# Side-chain variants of an antibody Fv against a carrier domain-containing protein

The target was a carrier domain-containing protein from the Rhizobium/Agrobacterium group.

Target sequence: MRPAEREVVFSKRALAATITGIDSDDGADDMIVGLSLGEAILFVAEEAGIGASNAHVSYGESRTLSYTDCLSVYRDFGLSLKADAKS

Starting Fv, numbered sequentially along each chain: VH: QVQLQQSGPRLVRPSQTLSLTCAISGDSVNKKTNIWSWIRQSPSRGLEWLGRTRYFDEWINYYAVSVKSRITVNPDTSRNQFTLQLNSVTPEDTALYYCARRLMIIRKGDEPEYWGQGTLVTVSS VL: QSALTQPASVSGSPGQSITISCTGTSSDDDILYFISWYQQHPDKAPKVLLYDTSMRPSGVSSRFSGSKSGNTASLTISGLQAEDQADYHCSSAVSPDVQVFGGGTKLTVL

Predicted complex (target, then binder):
Amino acid sequence: MRPAEREVVFSKRALAATITGIDSDDGADDMIVGLSLGEAILFVAEEAGIGASNAHVSYGESRTLSYTDCLSVYRDFGLSLKADAKS
Amino acid sequence: QVQLQQSGPRLVRPSQTLSLTCAISGDSVNKKTNIWSWIRQSPSRGLEWLGRTRYFDEWINYYAVSVKSRITVNPDTSRNQFTLQLNSVTPEDTALYYCARRLMIIRKGDEPEYWGQGTLVTVSS
Amino acid sequence: QSALTQPASVSGSPGQSITISCTGTSSDDDILYFISWYQQHPDKAPKVLLYDTSMRPSGVSSRFSGSKSGNTASLTISGLQAEDQADYHCSSAVSPDVQVFGGGTKLTVL
């Protein structure tokens, strides 16, 4: 993911987002809703040891971030995303 | 099986505060995966989302811009319920009021959103 | 609320298929995010038929299907039955906890 693409994703962090592909303790494919894109990126990046490697974050009409996309945005903007979630 | 039981007055005078209660059974109001909402319905405006609360280490509330200055949603963990308070009501607040639970984690086959039975509130002199 | 536009009424005969549209404003594709459809019979609370455009809860008939193309989401009811006569609402989750509703569509089964 290029730096300019990561900046565009960060700029849309307030949009609603859905997480799919998280493995749960129950083994079902859960859909996580009710998060902003910023919150969803934080969840995926900080839950990496809980089956997040297959996660996808969907936002907007047809935009989707892979697990590695979320990590890339988190690397650049993780502190800024955390500051927004706390406010 | 979750159930949402609504209660509250059916008649409120203009300028007073409308207060409604949604009592929860079969689930917990402070469960982190639940979003608790108020919605109203009128012939002139249809369905209208008013606000919500959820618990994530603390209670976090969001309110519709149209009512933001007048609305409060109050969770009550000890009674396993949440309330709506709408201040300074006018006849335009006359509507059928619903509470609802939305799941944040939806498993295959789940009912993602469950609504209470509704309470018709009339605002009139 | 005109953020989501639905036809005021539609009608069909038993056994036919009908489609109800839900169109956002022309200015932003983000308005049609996490689309849900609700069925509401008279004097009853709305019930979720579909969420996230096309997902059905258990207990919802496969006669109900959904799709989205461009700025329009669609609910299709196949094999129309008398019990399908109801109001149908669409909604969008425009931000994490903010929901907007369409104006609703009255379905009449002739």

All structures and binding outcomes described here were computed, not measured.

## Heavy-chain CDR-H3 and the light-chain surface

The first step mutated heavy-chain methionine 104 to leucine, in CDR-H3. According to the prediction, this variant bound worse than the starting design, which remained the running best. Met104 had made a backbone hydrogen bond with target Val33 and rested against Leu35. The variant could not be placed reliably, leaving the loss unexplained.

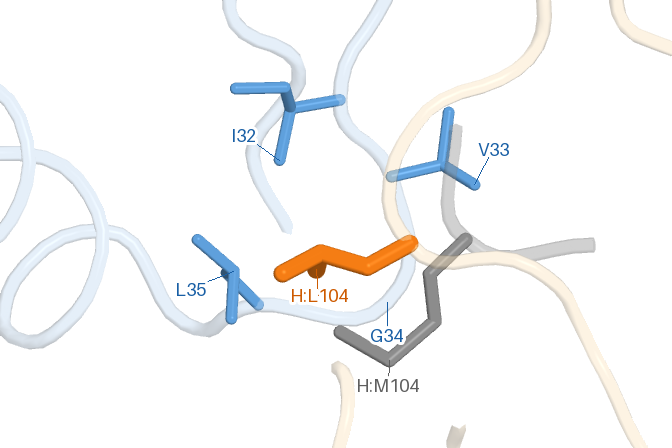
Heavy-chain methionine 104 (gray) to leucine (orange), with target Ile32 through Leu35 in blue. Dashes in these pictures mark polar contacts in a single prediction; the discussion ignores those that don't recur across predictions.

The second step changed heavy-chain arginine 107 to asparagine, in the same loop. Next to the running best, the variant was predicted to bind about equally well, and it was not kept. Arginine had formed a salt bridge with target Asp30, which asparagine only grazed, suggesting that this charge pair contributed little.

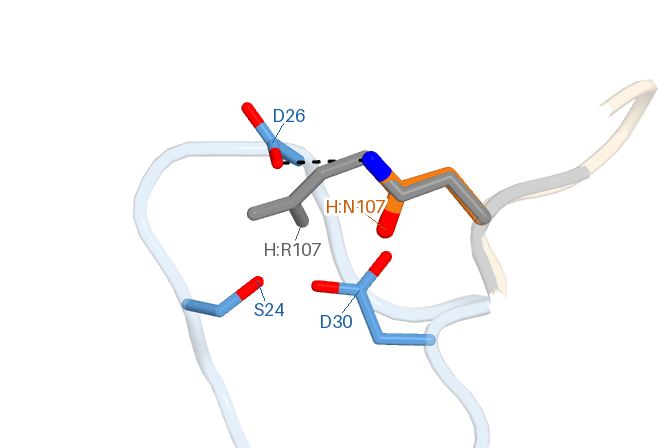
Heavy-chain arginine 107 to asparagine, with target Ser24, Asp26 and Asp30.

Once light-chain framework tyrosine 51 was mutated to phenylalanine, modelled binding became neither appreciably tighter nor weaker, and tyrosine stayed. Both rings lay against target Met31, so the hydroxyl appeared dispensable.

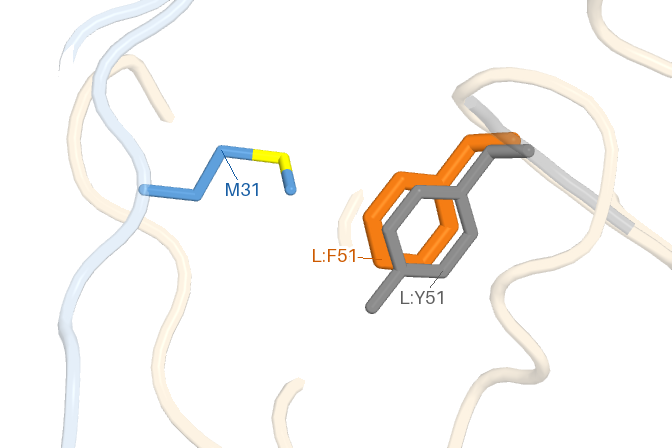
Light-chain tyrosine 51 to phenylalanine, with target Met31.

The fourth step combined heavy-chain methionine 104 to leucine with light-chain tyrosine 33 to alanine, in CDR-L1. The predicted interaction was essentially undisturbed, and the pair was set aside. Leucine kept the backbone bond to target Val33 and touched Ile32 and Leu35. Alanine gave up the tyrosine's packing against target Ala16, Ala17 and Ser58 through Gly60, along with its hydrogen bonds to Thr18 and Ser58. Heavy-chain Arg54 also lost its salt bridge to target Glu39.

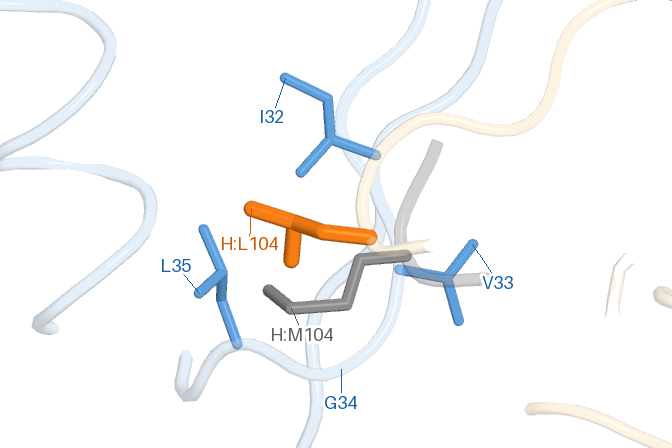
Heavy-chain methionine 104 to leucine, with target Ile32 through Leu35.

The fifth step paired heavy-chain arginine 107 to tyrosine with light-chain serine 95 to isoleucine, in CDR-L3. According to the prediction, this variant bound far worse, and it was dropped. Ser95 had skimmed target Ala14 and Ala16, but the variant gave no dependable structure, and neither mutation could be blamed individually.

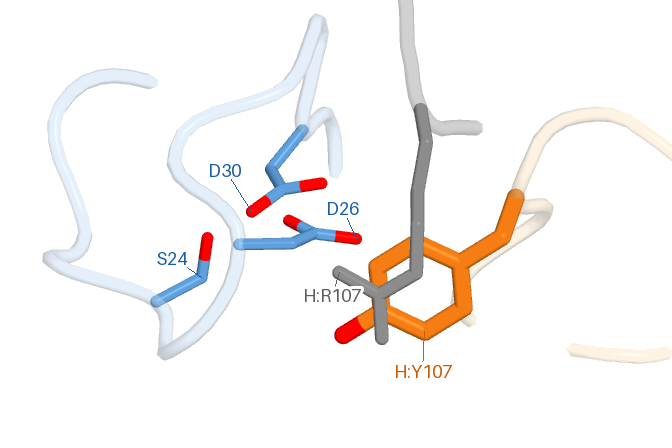
Heavy-chain arginine 107 to tyrosine, with target Ser24, Asp26 and Asp30.

The sixth step mutated light-chain tyrosine 33 to alanine alone. Next to the running best, the variant was predicted to bind better, and it took that place. Alanine retained only a slight contact with target Gly60, but light-chain Asp29 and Asp30 gained salt bridges to target Arg63, and heavy-chain Tyr62 gained a hydrogen bond to target Glu39. Removing the ring may have let the partners settle differently, a benefit perhaps offset by leucine in the fourth step.

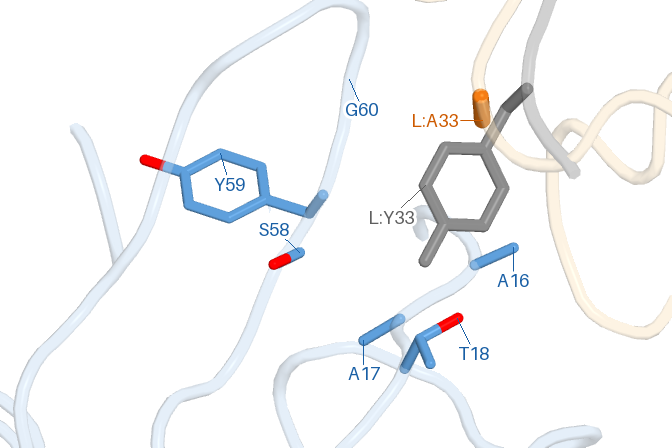
Light-chain tyrosine 33 to alanine, with target Ala16 through Thr18 and Ser58 through Gly60.

## CDR-L3 and the surroundings of target Gly34

Once light-chain alanine 93 was mutated to glutamate, in CDR-L3, the Fv became a far tighter binder in the prediction, and the mutation was carried forward. Alanine had scarcely reached target Ala16, whereas glutamate packed against it. Its longer side chain may have filled a gap, although this contact hardly explained so large a gain.

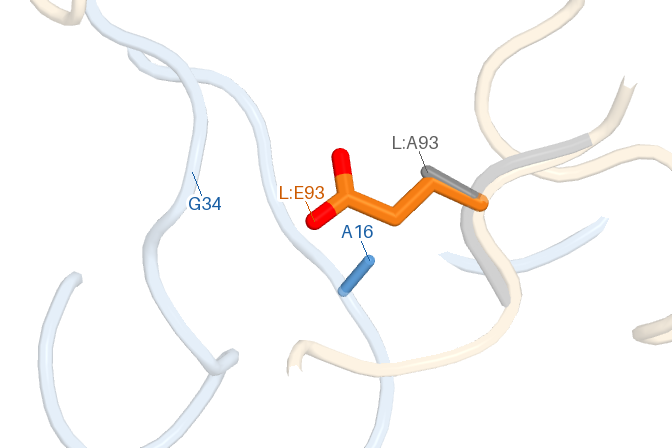
Light-chain alanine 93 to glutamate, with target Ala16 and Gly34.

With the mutation of neighbouring light-chain valine 94 to phenylalanine, the predicted interaction was undermined, so valine stayed. The backbone hydrogen bond to target Ala16 survived, but light-chain Glu93 lost its packing there, and heavy-chain Arg52 lost a hydrogen bond to the backbone of target Gly34. The bulkier ring plausibly displaced these contacts.

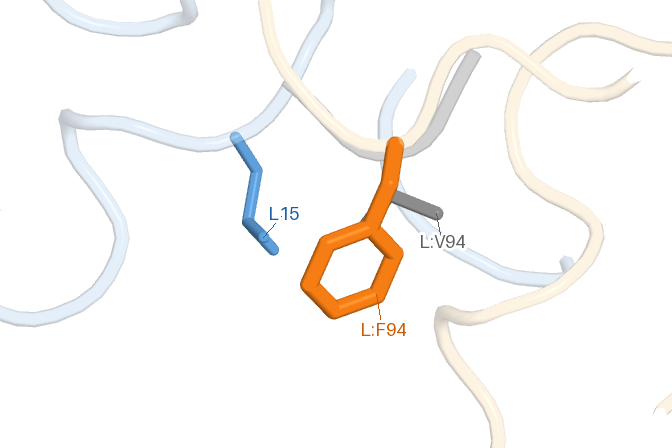
Light-chain valine 94 to phenylalanine, with target Leu15.

The ninth step combined heavy-chain arginine 52 to aspartate, in CDR-H2, with light-chain glutamate 93 to tyrosine. According to the prediction, binding was far worse, and both were discarded. Aspartate lacked the arginine's bond to target Gly34, tyrosine only brushed target Ala16, and the bond from heavy-chain Tyr62 to target Glu39 disappeared. Either mutation, or both, could have been responsible.

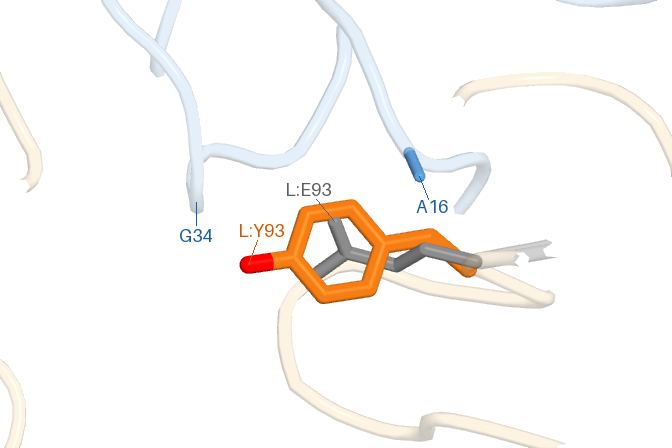
Light-chain glutamate 93 to tyrosine, with target Ala16 and Gly34.

The tenth step changed heavy-chain arginine 102 to glutamate, in CDR-H3. Next to the running best, the variant was predicted to bind far worse, and it was rejected. Arginine had only lightly touched target Val33 and Gly34, and glutamate made no lasting contact. However, heavy-chain Arg52 also released target Gly34, and light-chain Glu93 no longer packed against target Ala16, suggesting that Arg102 supported the interface indirectly.

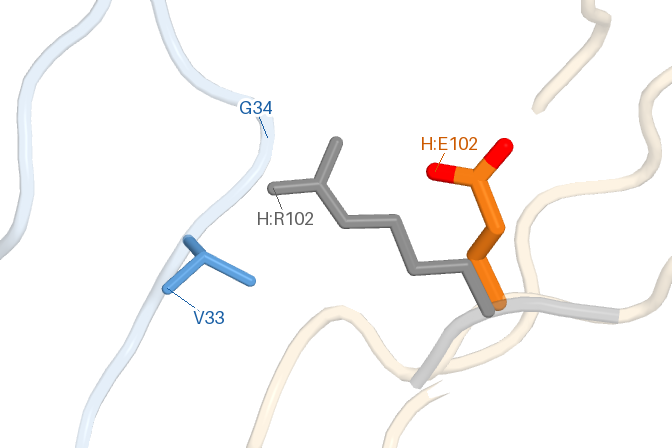
Heavy-chain arginine 102 to glutamate, with target Val33 and Gly34.

## CDR-H2, the hydrophobic contacts and the rim

Once heavy-chain phenylalanine 56 to serine (CDR-H2) and light-chain aspartate 52 to tyrosine (CDR-L2) were introduced together, predicted binding tightened, giving a new running best. Phenylalanine had made no stable contact, while serine just reached target Glu47. Tyrosine kept the contact with target Met31 and added Thr18, and heavy-chain Ile35 came to rest against target Gly34. Aromatic rings generally suit methionine, but the two mutations were not tested separately.

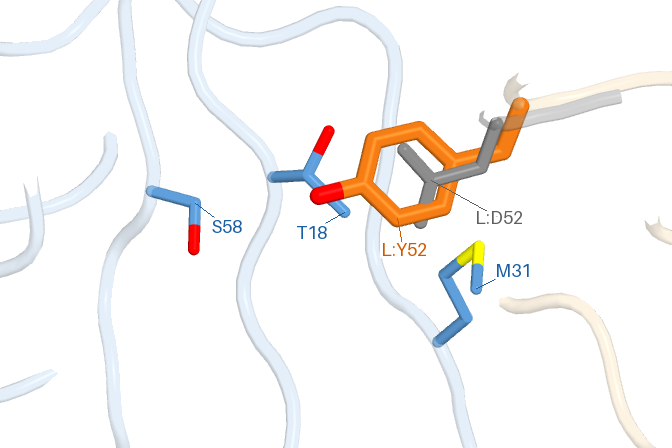
Light-chain aspartate 52 to tyrosine, with target Thr18, Met31 and Ser58.

Due to the mutation of heavy-chain methionine 104 to lysine, the modelled interaction was severely undermined, and methionine was retained. Lysine preserved the contacts with target Val33 and Leu35 but lost Ile32. Heavy-chain Ile35 and Arg52 also parted from target Gly34, as did light-chain Glu93 from target Ala16. A charge was probably poorly tolerated among these hydrophobic residues, and the earlier leucine result suggested that shape mattered too.

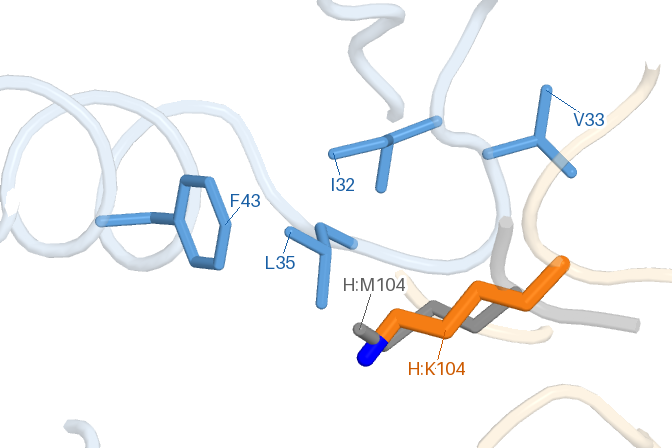
Heavy-chain methionine 104 to lysine, with target Ile32, Val33, Leu35 and Phe43.

The thirteenth step mutated light-chain aspartate 29 to lysine, in CDR-L1. According to the prediction, the variant bound much like the running best, and it was not adopted. Lysine lay against target Glu61, removing a close approach of like charges, and light-chain Asp30 gained contacts with target Gly60 and Glu61. The contacts did not explain why this brought no benefit.

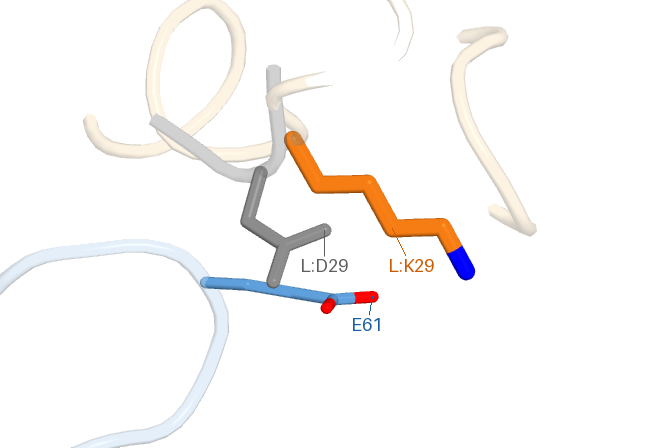
Light-chain aspartate 29 to lysine, with target Glu61.

The fourteenth step changed heavy-chain glutamate 58 to serine, in CDR-H2. Next to the running best, the variant was expected to bind about equally well, and glutamate stayed. Only glancing contacts with target Ala85 and Lys86 were lost, consistent with a peripheral position.

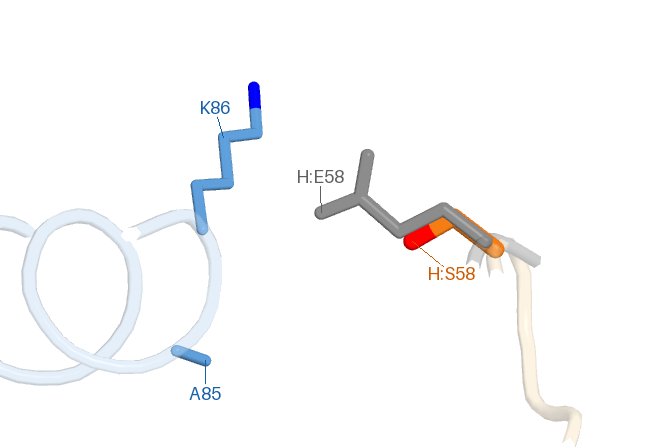
Heavy-chain glutamate 58 to serine, with target Ala85 and Lys86.

Once heavy-chain arginine 54 was mutated to leucine, also in CDR-H2, the Fv became a weaker binder in the prediction, so arginine was kept. Leucine could not replace the salt bridge to Glu39, in a target helix. Heavy-chain Ile35 and Arg52 also lost target Gly34, and heavy-chain Met104 lost target Ile32, so the bridge may have steadied the surrounding contacts.

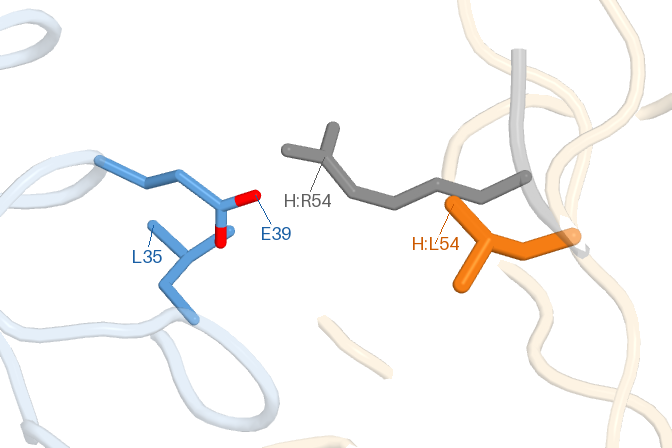
Heavy-chain arginine 54 to leucine, with target Leu35 and Glu39.

## The interface as a whole

The best design carried light-chain Ala33, Tyr52 and Glu93 with heavy-chain Ser56. It had a confidently modelled interface and was predicted to bind far better than the start.

Final Fv: VH: QVQLQQSGPRLVRPSQTLSLTCAISGDSVNKKTNIWSWIRQSPSRGLEWLGRTRYSDEWINYYAVSVKSRITVNPDTSRNQFTLQLNSVTPEDTALYYCARRLMIIRKGDEPEYWGQGTLVTVSS VL: QSALTQPASVSGSPGQSITISCTGTSSDDDILAFISWYQQHPDKAPKVLLYYTSMRPSGVSSRFSGSKSGNTASLTISGLQAEDQADYHCSSEVSPDVQVFGGGTKLTVL

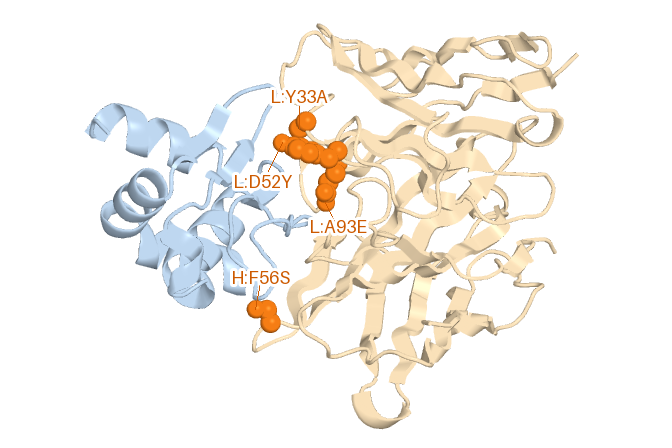
The final complex, with the target pale blue, the binder pale orange and side chains differing from the start as orange spheres.

The predictions favored a binder that gripped target Met31 through Leu35, using backbone hydrogen bonds and hydrophobic packing from heavy-chain Met104 and Ile106. Around these, they favored heavy-chain arginines at 54, facing target Glu39, at 102, and probably at 52, whose bond to target Gly34 repeatedly vanished in poorer variants. On the light chain, they preferred a small residue at 33, glutamate at 93 and valine at 94, with the latter two meeting target Ala16. Light-chain Tyr52 was supported only together with heavy-chain Ser56. They disfavored leucine or lysine at heavy-chain 104, charge reversal at heavy-chain 102, leucine at heavy-chain 54 and a bulky ring at light-chain 94, while the single mutations of charged residues at heavy-chain 58 and 107 and light-chain 29 made little difference.